# An antibody Fv against a DUF3471 domain-containing protein

The target was a DUF3471 domain-containing protein from the Terrabacteria group, possibly a single domain of it. Its site consisted mostly of strands and adjoining loops, mixing hydrophobic and charged side chains.

Target sequence: MVRRPTNRLPEYVGNYKAHAGIGMTVEVEEGKLMLTMNKAKIPLRSVEEDGFALNVGGNENVLRFTRDSQGNLNRINLGGMMPLIKEIAV

Starting Fv: VH: QVQLVQSGGEVKKPGASVKVSCKASGYTLTKNALSWVRQAPGQGLEWMGWIIPRHGITNYEQKFQGRVTMTTDTSTGTAYMELRSLTSDDTAVYYCARIGNYEDDDDSGGVLDVWGQGTTVTVSS VL: DIQLTQSPDSLAVSLGERATINCKSSQSLYFSFLGINFLAWYQQKPGQPPKLLIYWASTRASGVPDRFSGSGSGTDFTLTISSLQAEDVAVYYCQQSLQDPDTFGGGTKVDIK

Predicted structure:
Amino acid sequence: MVRRPTNRLPEYVGNYKAHAGIGMTVEVEEGKLMLTMNKAKIPLRSVEEDGFALNVGGNENVLRFTRDSQGNLNRINLGGMMPLIKEIAV
Amino acid sequence: QVQLVQSGGEVKKPGASVKVSCKASGYTLTKNALSWVRQAPGQGLEWMGWIIPRHGITNYEQKFQGRVTMTTDTSTGTAYMELRSLTSDDTAVYYCARIGNYEDDDDSGGVLDVWGQGTTVTVSS
Amino acid sequence: DIQLTQSPDSLAVSLGERATINCKSSQSLYFSFLGINFLAWYQQKPGQPPKLLIYWASTRASGVPDRFSGSGSGTDFTLTISSLQAEDVAVYYCQQSLQDPDTFGGGTKVDIK
């Protein structure tokens, strides 16, 4: 698999929310994806296509983005937990 | 060296407004979200809301919704909290506090890691 | 909303003795994706702003003495001062940051006996 170039990072940008709950925001800062949870940022490290690792408190976890049939990113999957759905800009 | 420096104490009459400032020093204001917390005399801590300075996105505690406005001026590195329609129940010390990020240095993610010195607001008739 | 109940409301402890403060949450504060309990402890001395002591239930903030420790998970949390010093006279607050609105416990006043 060819590693994706960093210039495709904007595809992941957006607000992602679960029903009734937890939200995450994804942004690009200084050439890196940054995840905001509980109003705090954590850097994401590319580990596979549409998959990013984060490390908090010595625990490594992987976030995976899912694309729709048109190739557009529409959700974040949290390793068997409920997915977060990308909000559509109004 | 990271600090939040707040504006001085104020005395207000009922029905007035107050606007408290909070200047970030030793870090860039837009790097972190900010919370506002108040404490009435002899009472505990009460969360008022937060702001994400980079985007101006806010979330206010229900009891303050409609009376509070939190803003930032990124050119001066200063956050503001305005509370309107003051009553004697609003007499308190008002704090701004920085929400820590999940980074190696100063890694305190999701908690209030730096507090301003507080601004005393007294509402008296 | 998540409610935090601290106990006791106050306690008096002899110098060099152990002080124990409890915080109970109405809902679990454990976020399984991160493996973190979003519970913090703050110390507030008279006339001063609060100061962060413990975050994520058990992680000591930078510059906080080793005598302060946090423990617990889910809904039941404890702050322990293993050997009380004179400078530890303060009010201690727990706080949850798992979900809005952020909430604080009612505080525990610690005095020297």
């Amino acid at each position: 698999m060819v590693r994706r170039p960093t210039n495709r990072l904007p595809e992941y940008v957006g607000n992602y929310k679960a029903h009734a709950g937890i939200g995450m925001t994804v942004e690009v800062e200084e050439g890196k994806l940054m995840l905001t949870m509980n109003k705090a940022k954590i850097p994401l490290r590319s580990v596979e296509e549409d998959g990013f690792a984060l490390n908090v408190g010595g625990n490594e976890n992987v976030l995976r983005f899912t694309r729709d049939s048109q190739g557009n990113l529409n959700r974040i999957n949290l390793g068997g937990m409920m997915p977060l759905i990308k909000e559509i800009a109004v | 060296q990271v600090q939040l420096v707040q504006s001085g104490g104020e005395v207000k009459k009922p029905g007035a407004s107050v606007k408290v400032s909070c200047k970030a020093s030793g870090y860039t204001l837009t790097k972190n979200a900010l919370s506002w917390v108040r404490q009435a005399p002899g009472q505990g801590l009460e969360w008022m809301g937060w702001i994400i300075p980079r985007h101006g996105i806010t979330n206010y505690e229900q009891k303050f919704q409609g009376r509070v406005t939190m803003t930032t001026d990124t050119s001066t590195g200063t956050a503001y909290m305005e509370l309107r329609s003051l009553t004697s129940d609003d007499t308190a010390v008002y704090y701004c506090a920085r929400i820590g990020n999940y980074e190696d240095d100063d890694d305190s993610g999701g908690v209030l890691d730096v507090w301003g010195q507080g601004t005393t607001v007294t509402v008296s008739s | 909303d998540i409610q935090l109940t601290q106990s006791p409301d106050s306690l008096a402890v002899s110098l060099g003795e152990r002080a124990t403060i409890n915080c109970k949450s109405s809902q679990s504060l454990y976020f399984s994706f991160l493996g973190i309990n979003f519970l913090a402890w703050y110390q507030q001395k008279p006339g001063q702003p609060p100061k962060l002591l413990i975050y994520w239930a058990s992680t000591r903030a930078s510059g906080v003495p080793d005598r302060f420790s946090g423990s617990g998970s889910g809904t039941d949390f404890t702050l322990t001062i293993s050997s009380l010093q004179a400078e530890d006279v303060a009010v201690y607050y727990c706080q949850q940051s798992l979900q809005d609105p952020d909430t604080f416990g009612g505080g525990t006043k610690v005095d020297i006996k």

All structures and binding outcomes here were predicted, and none was measured. Numbering runs sequentially along each chain. Residues labelled heavy or light belong to the antibody, and the rest to the target. Each variant was built on and compared with the incumbent, the best design up to that point.

## Asparagine in place of heavy Arg54, serine in place of heavy Tyr102

Evaluating this pair suggested far poorer binding, and no reliable pose emerged. Heavy Arg54 had formed salt bridges with target Glu27 and Glu29. Heavy Tyr102, in CDR-H3, had packed against Met37, Ala40, Lys41, Ile42 and Val56. Losing either the charge or the ring could explain the result.

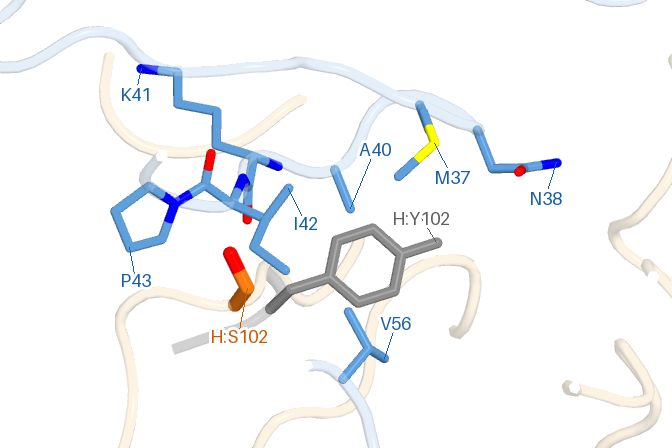
Serine (orange) in place of heavy Tyr102 (gray), overlaid on the earlier pose, with target residues (blue) including Met37, Ile42 and Val56. The close-ups each come from a single predicted structure, whose polar contacts are dashed; the description keeps to bonds found in a majority of the models.

## Glutamate in place of heavy Asp107, asparagine in place of light Gly35

This variant was expected to bind more avidly than the incumbent, and replaced it. Neither new side chain held a steady contact, though light Gly35 had grazed target Asn59. Elsewhere, heavy Tyr102 gained a hydrogen bond to the Met37 backbone and light Ile36 left Val56, so any benefit was probably indirect.

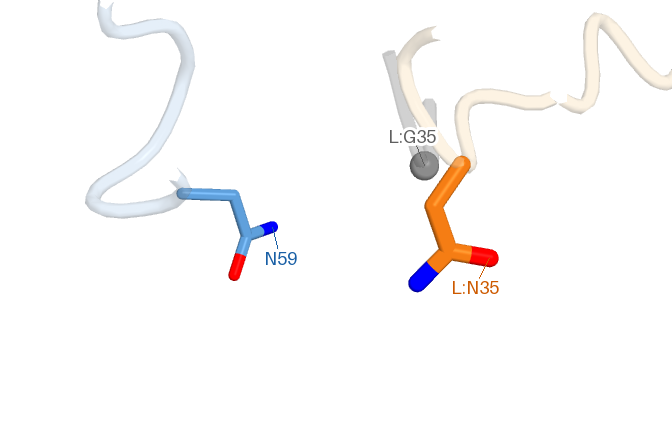
Asparagine in place of light Gly35, with target Asn59.

## Glutamate in place of heavy Ile99, threonine in place of light Phe33

Here the prediction was much weaker binding, without a dependable pose. Heavy Ile99 had packed against target Lys39, and light Phe33, in CDR-L1, had covered Leu54, Asn61, Val62, Leu63 and Leu78. Both mutations traded hydrophobic surface for polarity, a plausible cost.

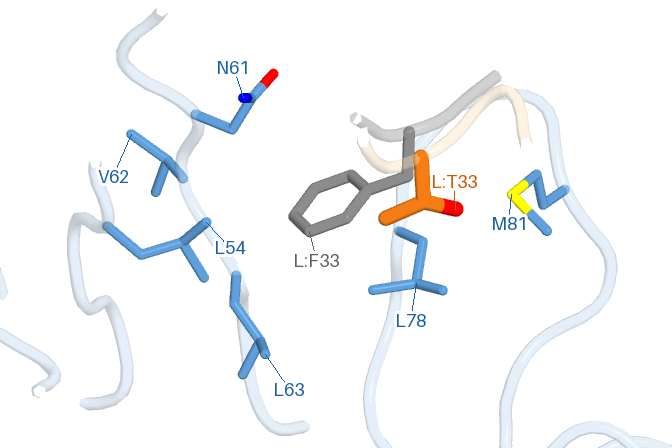
Threonine in place of light Phe33, overlaid on the earlier pose, with target Leu54, Leu63 and Leu78.

## Aspartate in place of heavy Tyr102, tryptophan in place of light Phe31

Modelling pointed to far poorer binding and gave no trustworthy pose. Aspartate would put a charge where heavy Tyr102 had met largely nonpolar surface. Tryptophan might also have crowded target Ile22, Met37 and Met81, where light Phe31 had rested.

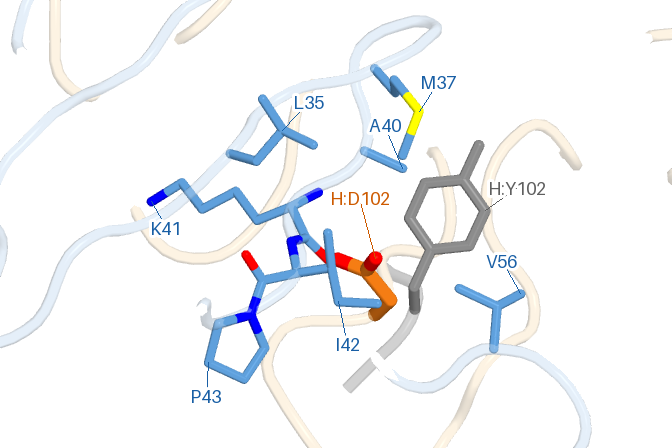
Aspartate in place of heavy Tyr102, overlaid on the earlier pose, with target Met37, Ile42 and Val56.

## Leucine in place of heavy Gly100, threonine in place of heavy Asn101

This Fv was expected to bind far less avidly, and could not be placed with confidence. Heavy Gly100 had brushed target Ala40, while heavy Asn101 had hydrogen-bonded to the Lys41 backbone. Branched side chains may have distorted this closely fitted stretch of CDR-H3.

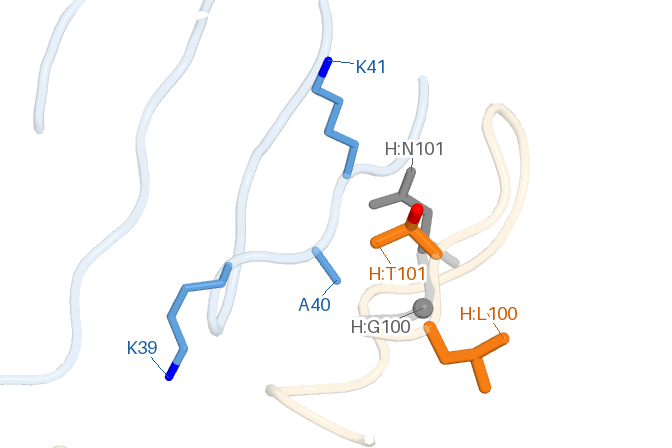
Leucine and threonine in place of heavy Gly100 and Asn101, overlaid on the earlier pose, with target Lys39, Ala40 and Lys41.

## Aspartate in place of heavy Asn101, tyrosine in place of light Phe38

The forecast for this variant was weaker binding. Heavy Asp101 kept the hydrogen bond to the target Lys41 backbone but stopped packing against that residue. Light Tyr38 lay against Asn38 as phenylalanine had. The lost packing may have mattered, although the added hydroxyl could not be ruled out.

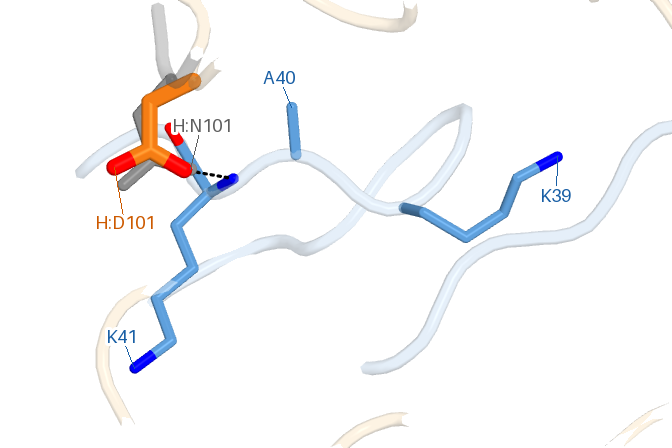
Aspartate in place of heavy Asn101, with target Lys39, Ala40 and Lys41.

## Alanine in place of heavy Trp50, leucine in place of light Gln99

The calculations suggested better binding, and both mutations were carried forward. Heavy Ala50 still touched target Lys39, so the large ring appeared dispensable. In CDR-L3, light Gln99 had made no lasting contact, whereas leucine packed against Gly21 and Ile22. That new nonpolar contact probably helped, and light Ile36 also returned to Val56.

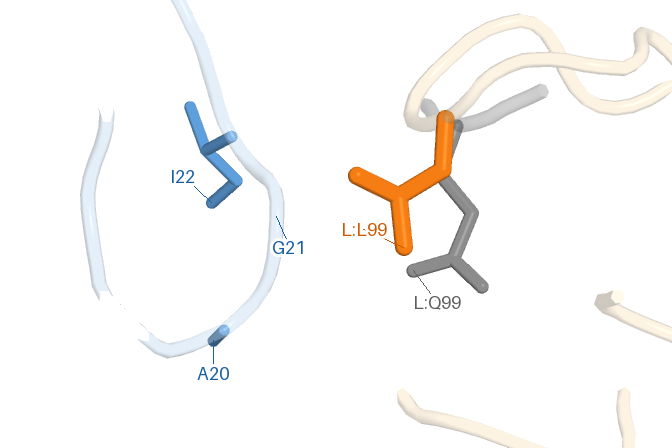
Leucine in place of light Gln99, with target Ala20, Gly21 and Ile22.

## Valine in place of heavy Glu103, tryptophan in place of light Phe33

This pair was expected to bind less avidly than the incumbent. Heavy Val103 kept glutamate's contact with target Pro43. Light Trp33 reached Met24 and Met81 and hydrogen-bonded to the Leu78 backbone, but gave up Val62, while light Phe31 lost Met24. The larger ring may have displaced its neighbour.

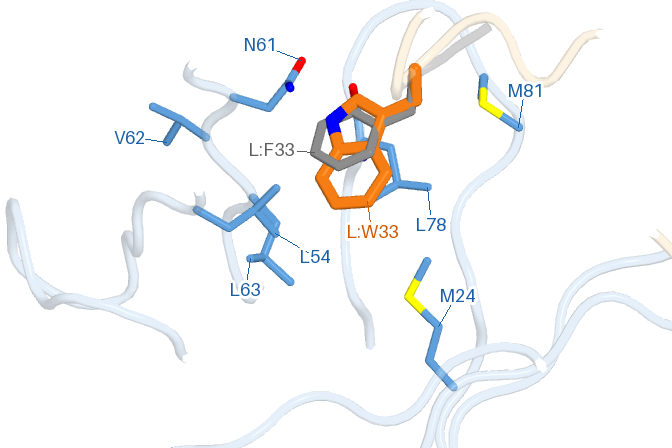
Tryptophan in place of light Phe33, with target Met24, Val62, Leu78 and Met81.

## Methionine in place of heavy Tyr102, leucine in place of light Phe38

Here the predicted binding was weaker. Heavy Met102 retained the backbone pairing with target Lys41 and some packing, but lost tyrosine's hydrogen bonds to Asn38 and the Met37 backbone. Light Leu38 only skimmed Asn38, where phenylalanine had packed. Hydrophobicity alone seemed insufficient to stand in for these rings.

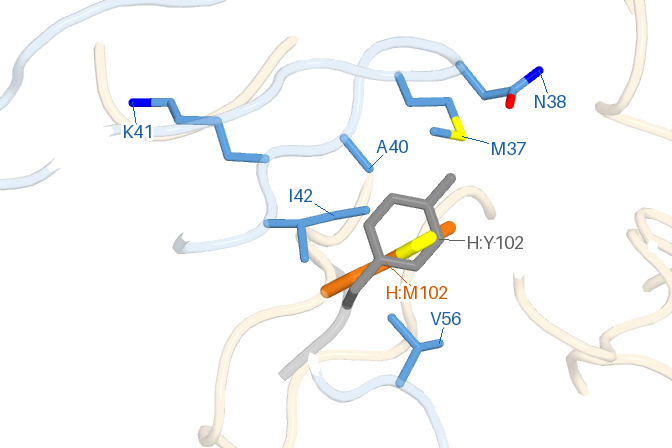
Methionine in place of heavy Tyr102, with target Met37, Asn38 and Lys41.

## Valine in place of heavy Ile52, glutamine in place of heavy Asn101

Modelling suggested essentially unchanged binding, so the incumbent stayed. Neither residue at heavy 52 steadily touched the target. Heavy Gln101 preserved both the packing and the backbone hydrogen bond at target Lys41, suggesting that a longer neutral amide could do the same job.

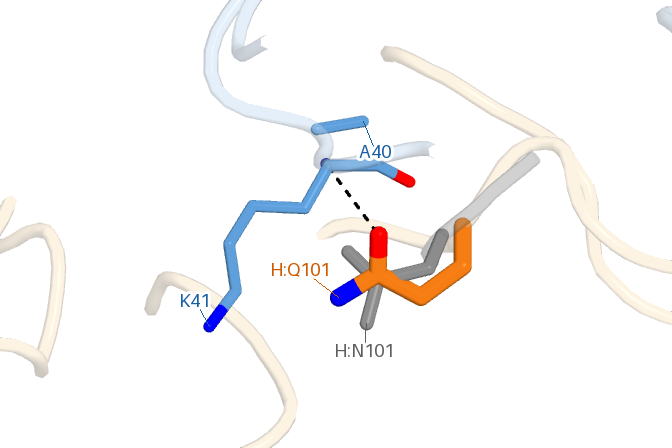
Glutamine in place of heavy Asn101, with target Ala40 and Lys41.

## Aspartate in place of light Phe33, methionine in place of light Leu99

This variant was expected to bind less avidly. Of the patch that light Phe33 had covered, aspartate kept only target Leu78, consistent with a short, charged side chain suiting leucines poorly. Light Met99 lost Ile22 and merely grazed Ala20 and Gly21.

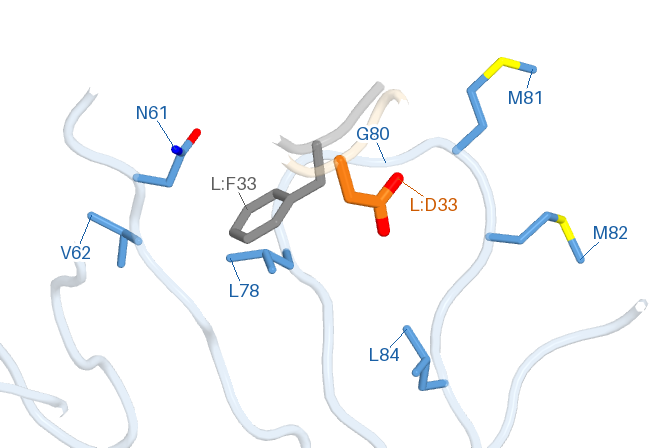
Aspartate in place of light Phe33, with target Asn61, Val62 and Leu78.

## Alanine in place of heavy Ile57, valine in place of light Phe38

The prediction for this pair was weaker binding. Heavy 57 had no steady contact before or after. Light Val38, apparently too short, lost target Asn38, while heavy Tyr102 stopped packing on Met37 and light Phe31 left Met24 and Met81. The ring may have supported the surrounding loops.

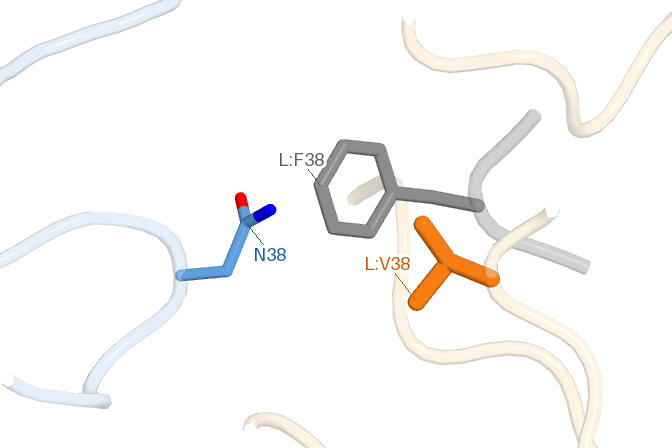
Valine in place of light Phe38, with target Asn38.

## Leucine in place of heavy Glu103, glutamine in place of light Trp56

The calculations suggested little change in binding, and neither mutation was kept. Heavy Leu103 added target Met34 to the existing Pro43 contact. Light Gln56 only brushed Val56, whereas tryptophan in CDR-L2 had covered Val56 and Gly57. A gain and a loss may have cancelled.

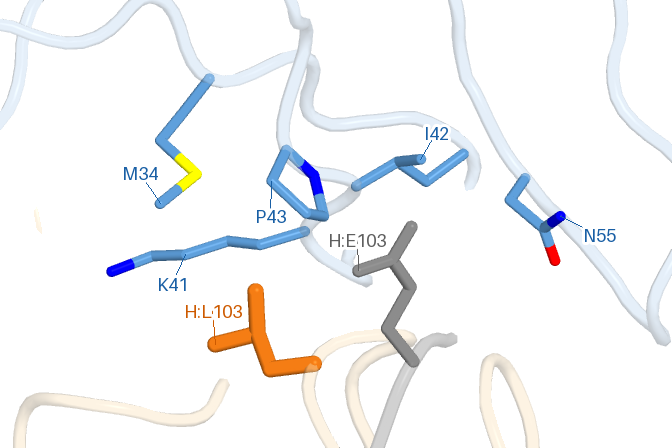
Leucine in place of heavy Glu103, with target Met34 and Pro43.

## Methionine in place of heavy Ile52, tyrosine in place of heavy Glu103

This Fv was expected to bind more avidly, and became the incumbent. Heavy Met52 came just within reach of target Thr36. Heavy Tyr103 spread across Met34, Lys41 and Pro43, where glutamate had met only Pro43. That broader packing was the likelier contributor, and the gain came despite heavy Arg54 now lying near the like-charged Lys41.

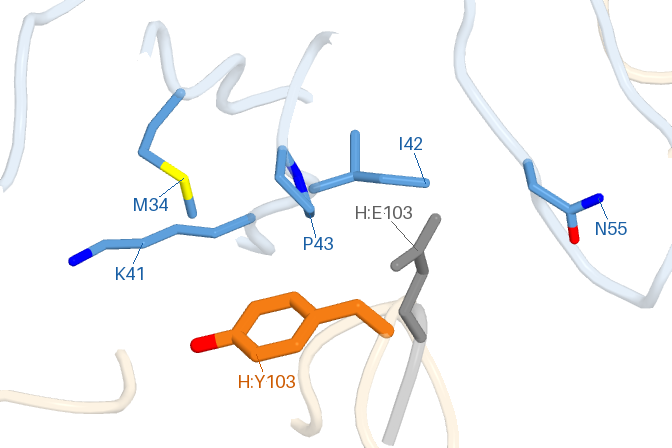
Tyrosine in place of heavy Glu103, with target Met34, Lys41 and Pro43.

## Valine in place of light Phe33, isoleucine in place of light Asp100

Here the forecast was much weaker binding. Light Val33 touched target Leu78 and Met81 and made a backbone hydrogen bond to Asn61, but lost Leu54, Val62 and Leu63. Light Ile100 could not reproduce aspartate's salt bridge with Lys39. Both losses probably counted.

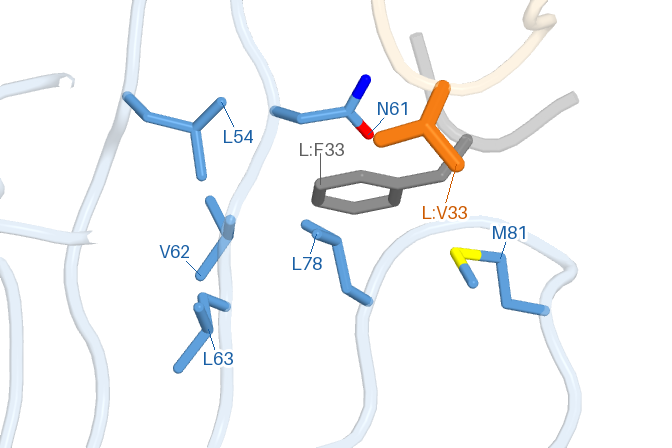
Valine in place of light Phe33, with target Leu54, Leu63, Leu78 and Met81.

## Glutamine in place of heavy Ala33, glutamate in place of light Asp102

Modelling suggested about the same binding, leaving the incumbent in place. Heavy Gln33 packed against target Lys39 as alanine had, and light Glu102 preserved the salt bridge to it. Side-chain length seemed flexible here with the charge retained.

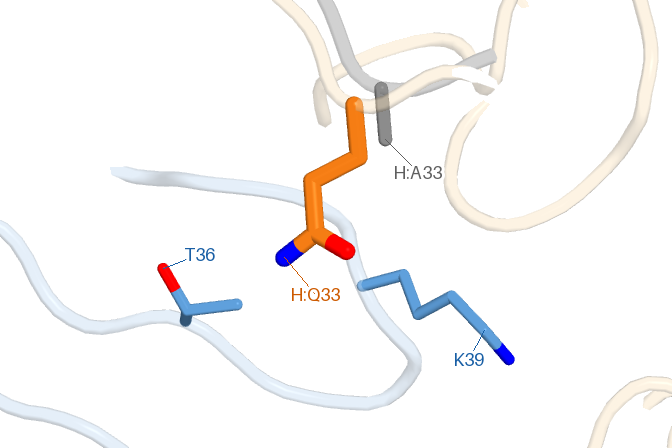
Glutamine in place of heavy Ala33, with target Thr36 and Lys39.

## The resulting Fv and what the predictions favored

The best design carried heavy Ala50, Met52, Tyr103 and Glu107, with light Asn35 and Leu99. It was predicted to bind far better than the starting Fv, with moderate confidence in the interface.

Final Fv: VH: QVQLVQSGGEVKKPGASVKVSCKASGYTLTKNALSWVRQAPGQGLEWMGAIMPRHGITNYEQKFQGRVTMTTDTSTGTAYMELRSLTSDDTAVYYCARIGNYYDDDESGGVLDVWGQGTTVTVSS VL: DIQLTQSPDSLAVSLGERATINCKSSQSLYFSFLNINFLAWYQQKPGQPPKLLIYWASTRASGVPDRFSGSGSGTDFTLTISSLQAEDVAVYYCQQSLLDPDTFGGGTKVDIK

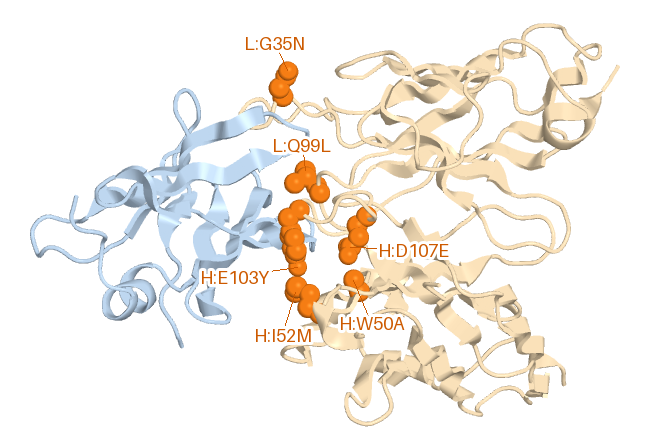
The final complex, with the target pale blue, the binder pale orange and the side chains differing from the start as orange spheres.

Mutations always came in pairs, so individual preferences remained inferences. The predictions favored tyrosine at heavy 102, packing and hydrogen bonding along target Met37 to Ile42, and phenylalanine at light 33, covering Leu54, Leu63 and Leu78. Every variant replacing either fared worse, as did those replacing light Phe38 beside Asn38.

Around these rings, the models favored a neutral amide at heavy 101 for the Lys41 backbone, acids at light 100 and 102 for Lys39, tyrosine at heavy 103 over Met34 and Pro43, and leucine at light 99 against Ile22. They argued against placing charged or small polar side chains on the hydrophobic patches, enlarging light Phe31 or Phe33, adding bulk at heavy Gly100, and giving up the salt bridges of heavy Arg54 or light Asp100.